# A nanobody against a helical patch of L-rhamnose mutarotase

This site on L-rhamnose mutarotase from unclassified Flavobacteriaceae posed a mixed chemical problem. Hydrophobic side chains lay among glutamates on one helix and among lysines and an arginine on another, so a binder had to cover nonpolar surface without stranding charges away from water. All structures and outcomes here were predicted, and no binding was measured.

Target sequence: MNEVAFKMYLKPNSIEEYKKRHDKIWPELKALLKESQIASYNIYYDPETNCLFAFQFTKGKGSQSLGENTIVKKWWRYMSDLMETNPDSSPREGNLTKVFSL

Starting nanobody (VHH): QVQLQESGGGLVQPGGSLRLSCAASGSIFSMISVGWYRQAPGKQRELVAAILDGDIKIYADSVKGRFTISRDNAKNTVYLQMNSLKPEDTAVYYCTAQEDDDFPTYWGQGTQVTVSS

Structure prediction before any mutation:
Amino acid sequence: MNEVAFKMYLKPNSIEEYKKRHDKIWPELKALLKESQIASYNIYYDPETNCLFAFQFTKGKGSQSLGENTIVKKWWRYMSDLMETNPDSSPREGNLTKVFSL
Amino acid sequence: QVQLQESGGGLVQPGGSLRLSCAASGSIFSMISVGWYRQAPGKQRELVAAILDGDIKIYADSVKGRFTISRDNAKNTVYLQMNSLKPEDTAVYYCTAQEDDDFPTYWGQGTQVTVSS
Repeated sequence: MNEVAFKMYLKPNSIEEYKKRHDKIWPELKALLKESQIASYNIYYDPETNCLFAFQFTKGKGSQSLGENTIVKKWWRYMSDLMETNPDSSPREGNLTKVFSL
Repeated sequence: QVQLQESGGGLVQPGGSLRLSCAASGSIFSMISVGWYRQAPGKQRELVAAILDGDIKIYADSVKGRFTISRDNAKNTVYLQMNSLKPEDTAVYYCTAQEDDDFPTYWGQGTQVTVSS
């Protein structure tokens, strides 16, 4: 299992809608994530920085490697009004460095 | 326009098998998704299985390991093999296909599957 960790950047006042849309995640996207070797995927919100912190355990390269799938591209475009994004509408990502493991 | 026609539903005992077929009147291979939804009485329609672009197969948790989706490009047909059927699989099964606009874009009329306890 590989650990994947990264942060993402919300636009102002976007966390409630972000959570609402994920609570109603598209069935096809949910099923794709479950089929994509991702054993766990958790996203945390930090209100002090307005950032999201994503953590995955995966046998593959993680959720952000799925951008060739049209369903993922549509999801990124759908979410792009809430987030800082790259030109292709994928979320802008920040690196996180692991500093301790027990 | 694409029309979808399901067949293969019926009554089966728990533990039994059925194979659903969906014949399409037009090409389905440019679709983002082709597959199956189901609706039990008093419940919302739910995804069962689909084939996404790139020939990636997806399944709902409740059917994974028991159901298998496939397609025959030459026959313009999608199949759902349903094994180890349970009473909770009782529903109307709809063939679906999705274009770029909405999810799903096309729906068949449905075929009844009943698993008697």

Numbering runs sequentially along each chain, without an antibody scheme. A script chose the edits, each made on the running best nanobody.

## CDR2 and CDR3 against the helices

Following L52→F + I58→V, both in CDR2, predicted binding was greatly reduced. L52 had rested on target L32 and I71, and I58 on target E28, A31, L32 and E35. The variant had no reliable pose; the larger ring may have crowded the helices.

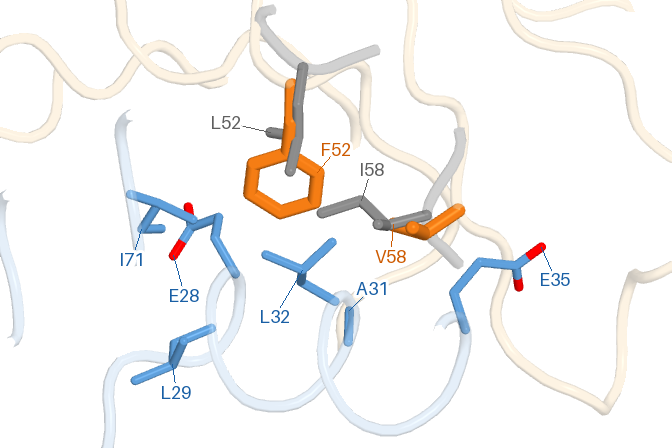
L52→F + I58→V near target A31, L32 and I71, with old side chains gray, new ones orange and target residues blue. Dashes in these pictures mark polar contacts in a single prediction; the text counts only contacts that most of the models share.

Incorporating I56→G + F103→I was predicted to cut affinity sharply. I56 in CDR2 had only grazed the target, whereas F103 in CDR3 had covered target W26, I71 and K74. The variant could not be placed confidently, perhaps through lost aromatic surface or a looser CDR2.

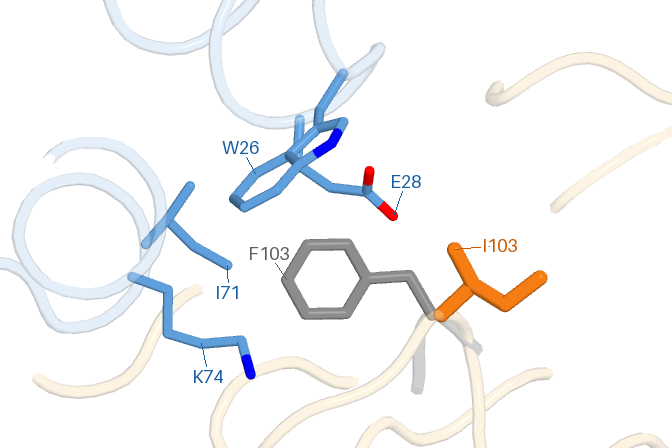
F103→I, overlaid on the earlier pose, near target W26, I71 and K74.

For the D53→N + D100→L variant, the prediction was much worse binding. D53 in CDR2 had hydrogen-bonded to the side chain and backbone of target T70, and D100 in CDR3 had a backbone hydrogen bond with target K74. No dependable complex emerged. Neutral asparagine may have accepted the T70 bonds less well.

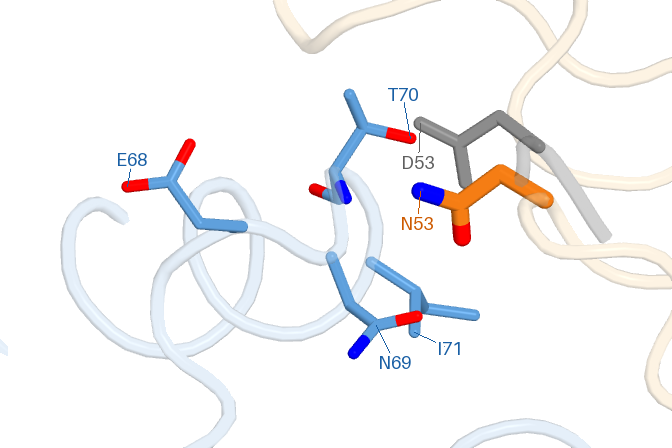
D53→N beside target N69 and T70.

With D53→H + I58→L in place, modelled binding was weaker than for the running best. A ring replaced the carboxylate that had bonded to target T70, and the side chain lying on target A31 and L32 branched differently. An uncertain pose left the cause open.

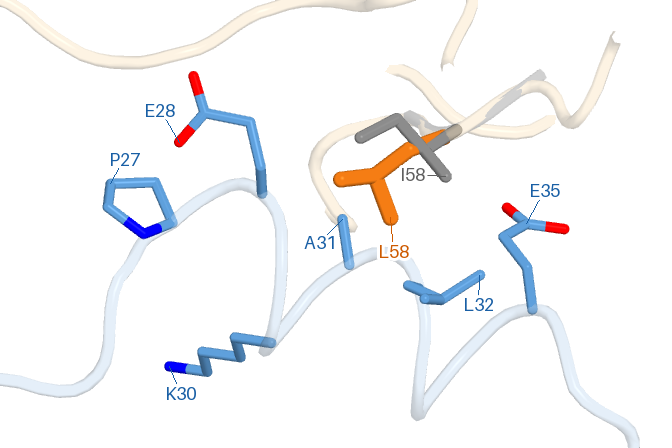
I58→L, overlaid on the earlier pose, near target A31, L32 and E35.

I58→T + F103→W rendered the nanobody a weaker binder in the prediction. No trustworthy pose resulted, but threonine would have brought a hydroxyl toward nonpolar target A31 and L32, and tryptophan may have outgrown the space beside target W26 and I71.

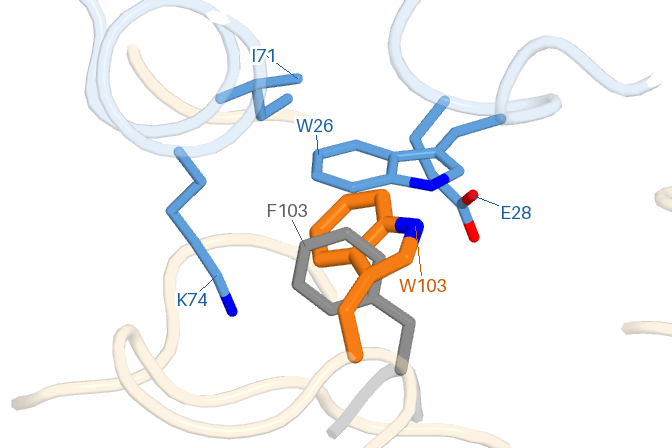
F103→W near target W26, I71 and K74.

Following D53→S + I58→K, computed binding fell steeply. The placement was unreliable. Serine may have been too short to keep both bonds to target T70, while lysine put a charge where isoleucine had covered target L32. The starting design remained the running best.

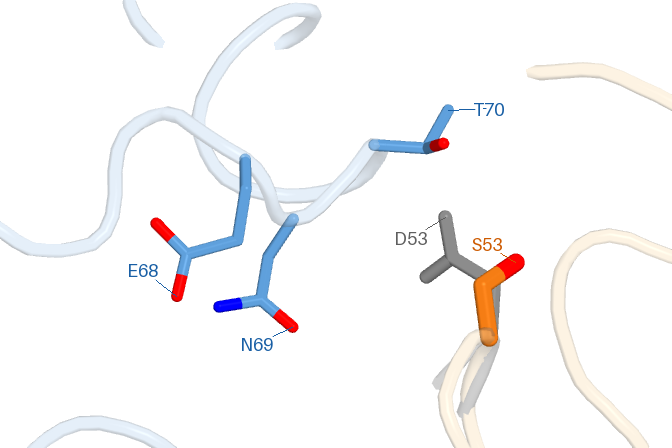
D53→S, overlaid on the earlier pose, near target N69 and T70.

## The CDR2 turn and its flanks

Incorporating G54→N + Y59→F raised predicted affinity, and both edits were carried forward. G54 had lacked a steady partner, while N54 hydrogen-bonded to target N69. Either ring at binder position 59 only brushed target A31 and E35. The new bond plausibly helped, although neither edit was isolated. Meanwhile, L52 left target I71, and D53 lost its packing and backbone bond with target T70.

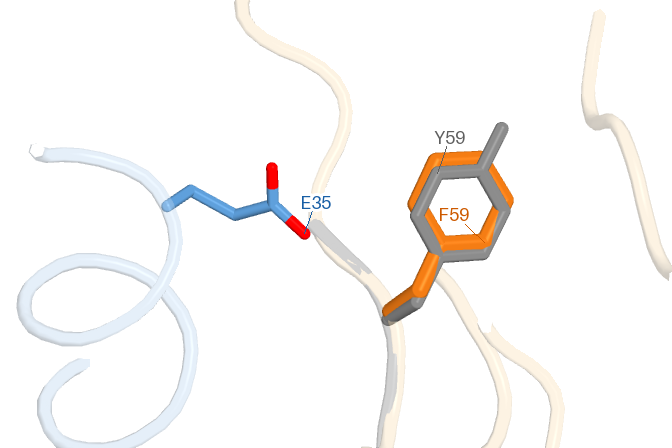
Y59→F beside target E35.

The L52→N + I58→L variant was predicted to bind far worse. Both original side chains had lain against target L32, and no credible pose remained. A polar amide was probably a poor partner for that leucine.

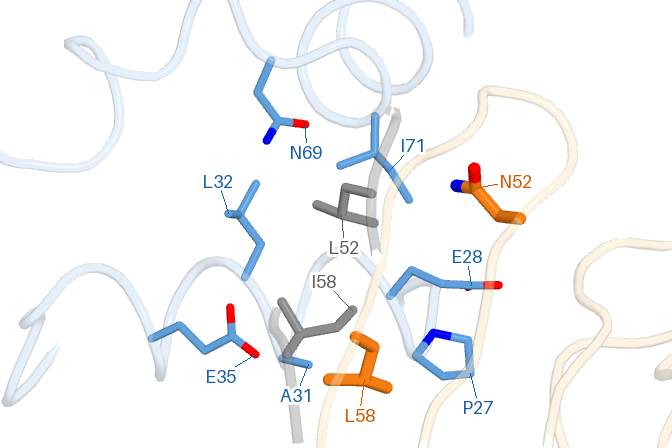
L52→N + I58→L near target A31, L32 and I71.

With L52→E + I58→L in place, expected binding was far weaker than for the running best. The complex was again uncertain. Glutamate may have sacrificed nonpolar contact with target L32 while adding negative charge near target E28.

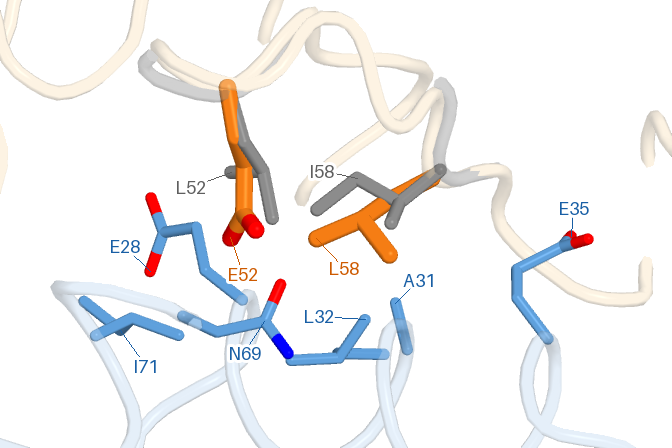
L52→E + I58→L, overlaid on the earlier pose, near target E28, L32 and E35.

N54→H + I58→L made the modelled binder much less potent. The amide bonded to target N69 was gone, and no reliable pose was found. Every variant containing I58→L had fared poorly, but always alongside another edit, so leucine's share was unknown.

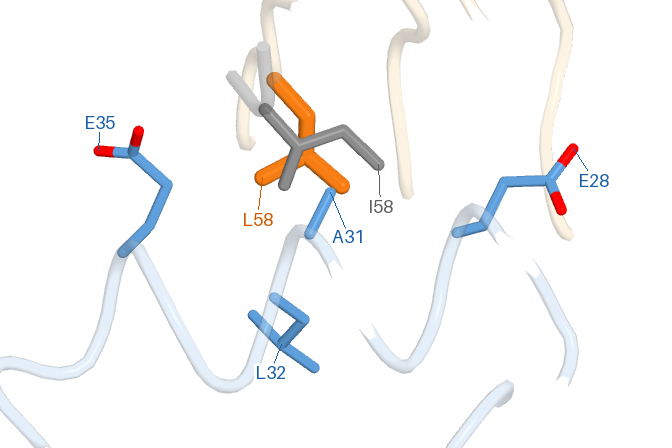
I58→L near target E28, A31, L32 and E35.

## CDR3 and its neighbouring loops

Following I58→V + Q98→M + D100→F, predicted binding was greatly enhanced, and this variant became the running best. In CDR3, Q98 had skimmed target E28 and I71, whereas M98 settled against target I71 and K74. F100 gave up the aspartate's salt bridge to target K74 but lay across target T70, K73, K74 and R77, with backbone hydrogen bonds to the last two.

V58 kept only target A31. Elsewhere, binder Y37 gained packing on target P27, E99 a backbone bond to target K74, and D101 a salt bridge to target R77. Lysine and arginine have long hydrocarbon stems, and covering them plausibly outweighed the lost charge pair, though no edit could be credited alone.

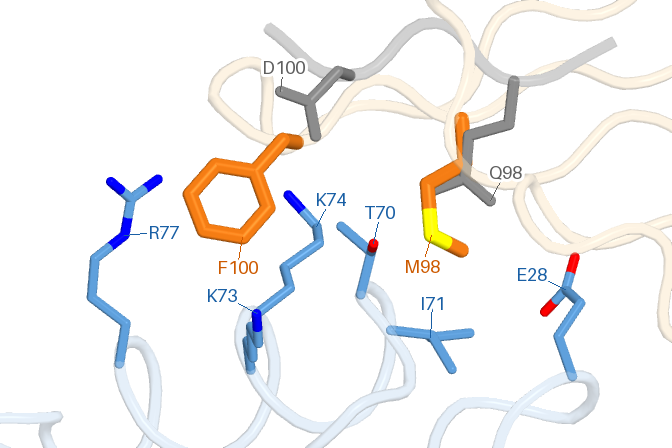
Q98→M + D100→F near target T70, I71, K73, K74 and R77.

Incorporating N54→Y + I56→S lowered computed affinity severely. In CDR2, N54 had bonded to target N69, and I56 by now leaned on target L32. The variant lacked a convincing pose, possibly because tyrosine crowded the turn or serine left the leucine uncovered.

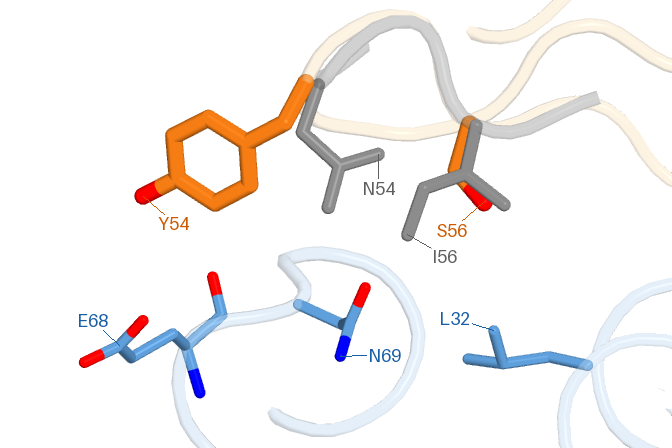
N54→Y + I56→S, overlaid on the earlier pose, near target L32, E68 and N69.

For F29→S + K57→T + F103→E, the forecast was much poorer binding. Position 29 in CDR1 had no steady contact before or after, and T57 in CDR2 merely grazed target E35. F103 had rested on target Y78, but E103 found no lasting partner, and D101 lost its salt bridge to target R77. Trading that ring for a charge seemed the likeliest cause.

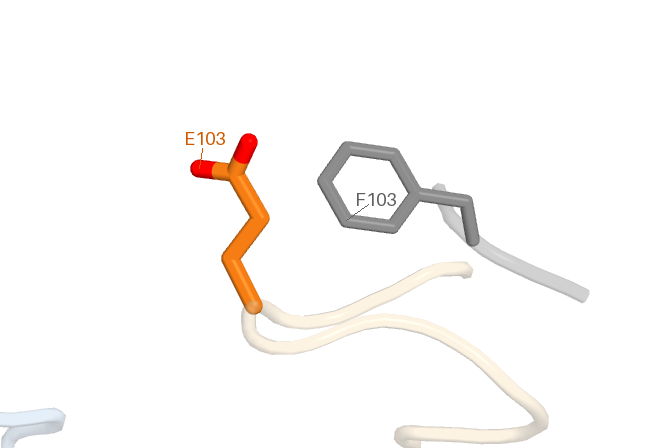
F103→E, with the old binder overlaid on the new pose and no target residue close enough to draw.

With D53→G + E99→Y + F100→A in place, predicted binding was weaker than for the running best. G53 lost the hydrogen bond to target T70. A100 kept a backbone bond to target R77 but none of the ring's packing, while Y99 preserved the backbone bond to target K74. Binder N54 also released target N69, and M98 left target K74. New packing by binder L52 and F103 apparently did not compensate.

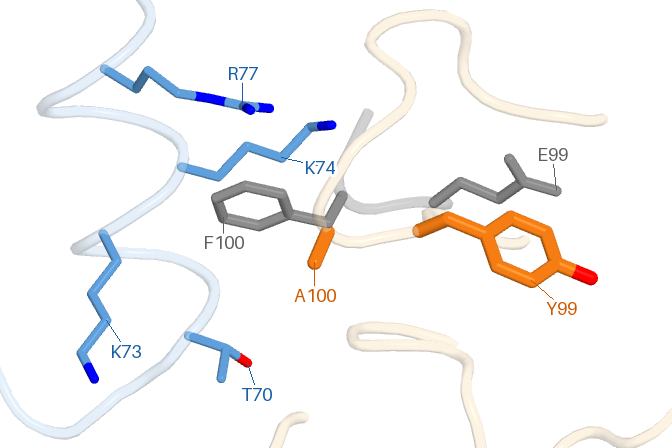
E99→Y + F100→A near target T70, K73, K74 and R77.

I32→N + E99→Y left the binder far less potent by prediction. I32 in CDR1 had nestled against target T70, I71 and K74, and the variant had no secure pose. Since Y99 had kept its backbone bond in the previous variant, suspicion fell mainly on the polar replacement for isoleucine.

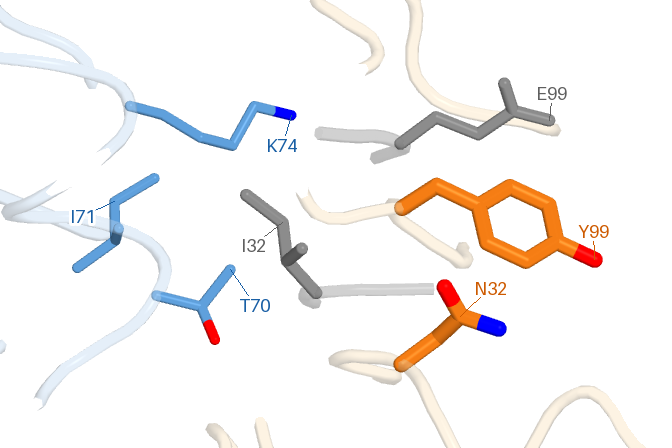
I32→N + E99→Y near target T70, I71 and K74.

Following D102→E + T105→N, both in CDR3, modelled binding was enhanced, and the pair was kept. D102 had scarcely reached target K74, whereas E102 made a backbone hydrogen bond with it. Position 105 went from no steady contact to brushing target E28 and K74. Binder F103 gained packing on target W26 and K74, while F100 lost its backbone bond to that lysine. The loop may have seated better as a whole.

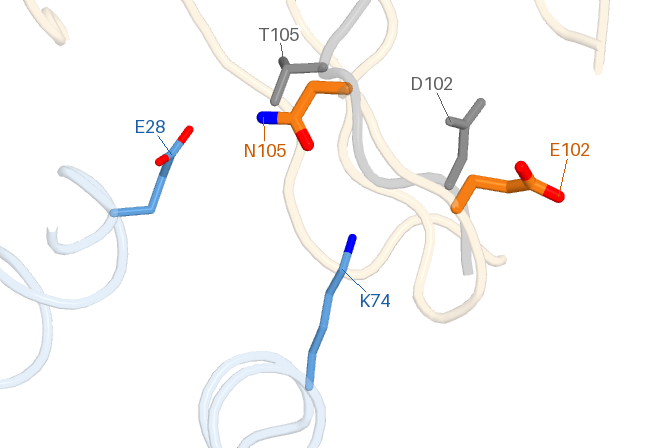
D102→E + T105→N near target E28 and K74.

The I32→Q + D101→N variant was expected to bind much worse. Q32 hydrogen-bonded to target K74 but no longer covered target I71. N101 exchanged the salt bridge with target R77 for a backbone bond to target K74, and binder M98 lost its packing. The added bonds, and wider contact by binder L52 and V58, seemingly could not replace nonpolar cover and a charge pair.

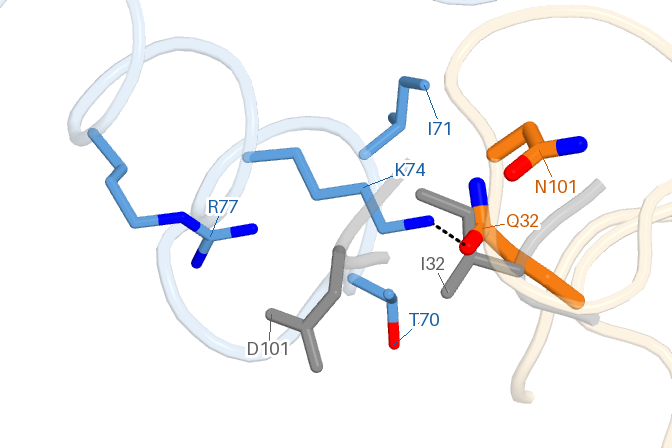
I32→Q + D101→N near target I71, K74 and R77.

With M98→N + E102→N in place, computed binding was far weaker than for the running best. N98 bonded to target E28 instead of covering target I71 and K74. N102 lay against target W26, and both binder positions 99 and 102 lost their backbone bonds to target K74. Framework Y37 lost its packing too. Despite new contacts by binder S33 and V58, CDR3 appeared to have loosened from the basic helix.

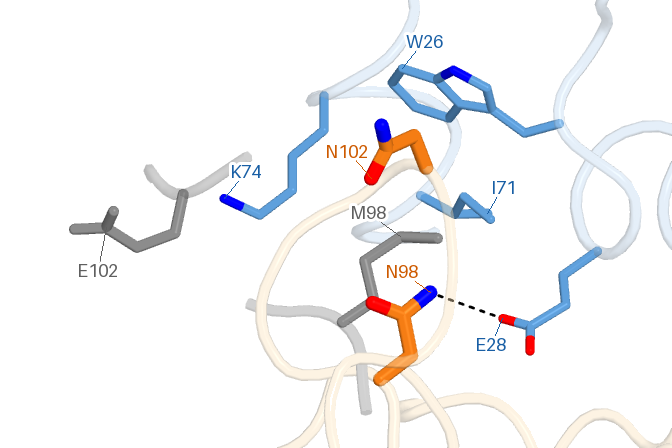
M98→N + E102→N near target W26, E28, I71 and K74.

L52→W + D53→Y + F100→Q rendered the binder much less potent in the prediction. L52 had touched target L32, D53 had regained both bonds to target T70, and F100 had covered the basic helix. No reliable pose emerged. Two large rings may have overfilled the space beside CDR2, while glutamine offered less nonpolar surface.

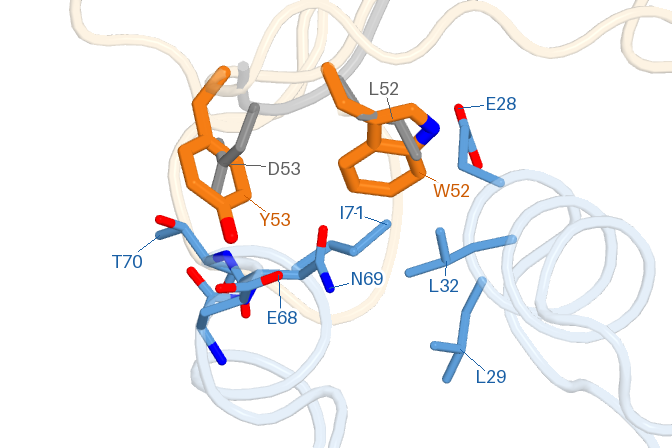
L52→W + D53→Y, overlaid on the earlier pose, near target L32, N69 and T70.

## The whole interface

The overall best design carried G54→N + I58→V + Y59→F + Q98→M + D100→F + D102→E + T105→N. It was predicted to bind far better than the start, with a confidently modelled interface.

Final sequence: QVQLQESGGGLVQPGGSLRLSCAASGSIFSMISVGWYRQAPGKQRELVAAILDNDIKVFADSVKGRFTISRDNAKNTVYLQMNSLKPEDTAVYYCTAMEFDEFPNYWGQGTQVTVSS

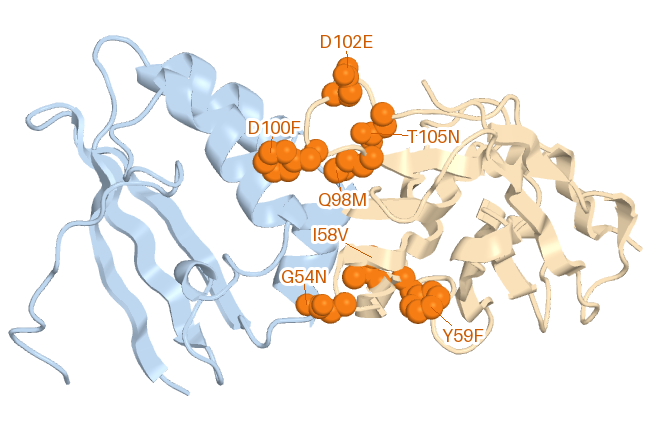
The final complex, with the target pale blue, the binder pale orange and side chains that differ from the start as orange spheres.

The predictions favored nonpolar cover for the target's basic helix and nearby W26, supplied by binder I32, M98, F100 and F103. Against target A31 and L32, they favored modest aliphatic side chains: leucine at binder position 52, and valine or isoleucine at 58.

The favored polar contacts surrounded this core. Binder D53 bonded to target T70, D101 paired with target R77, and E99 and E102 made backbone bonds with target K74. In the framework, Y37 and L47 covered target P27 and E28, and K64 paired with target E35.

Because edits always came in groups, single-position preferences remained inferences. The predictions argued against polar replacements at binder positions 32, 52, 58 and 98, large rings at 52 to 54, removing the aspartates at 53 and 101, and replacing the phenylalanines at 100 and 103. Above all, they disfavored gaining a hydrogen bond at the cost of cover on target I71.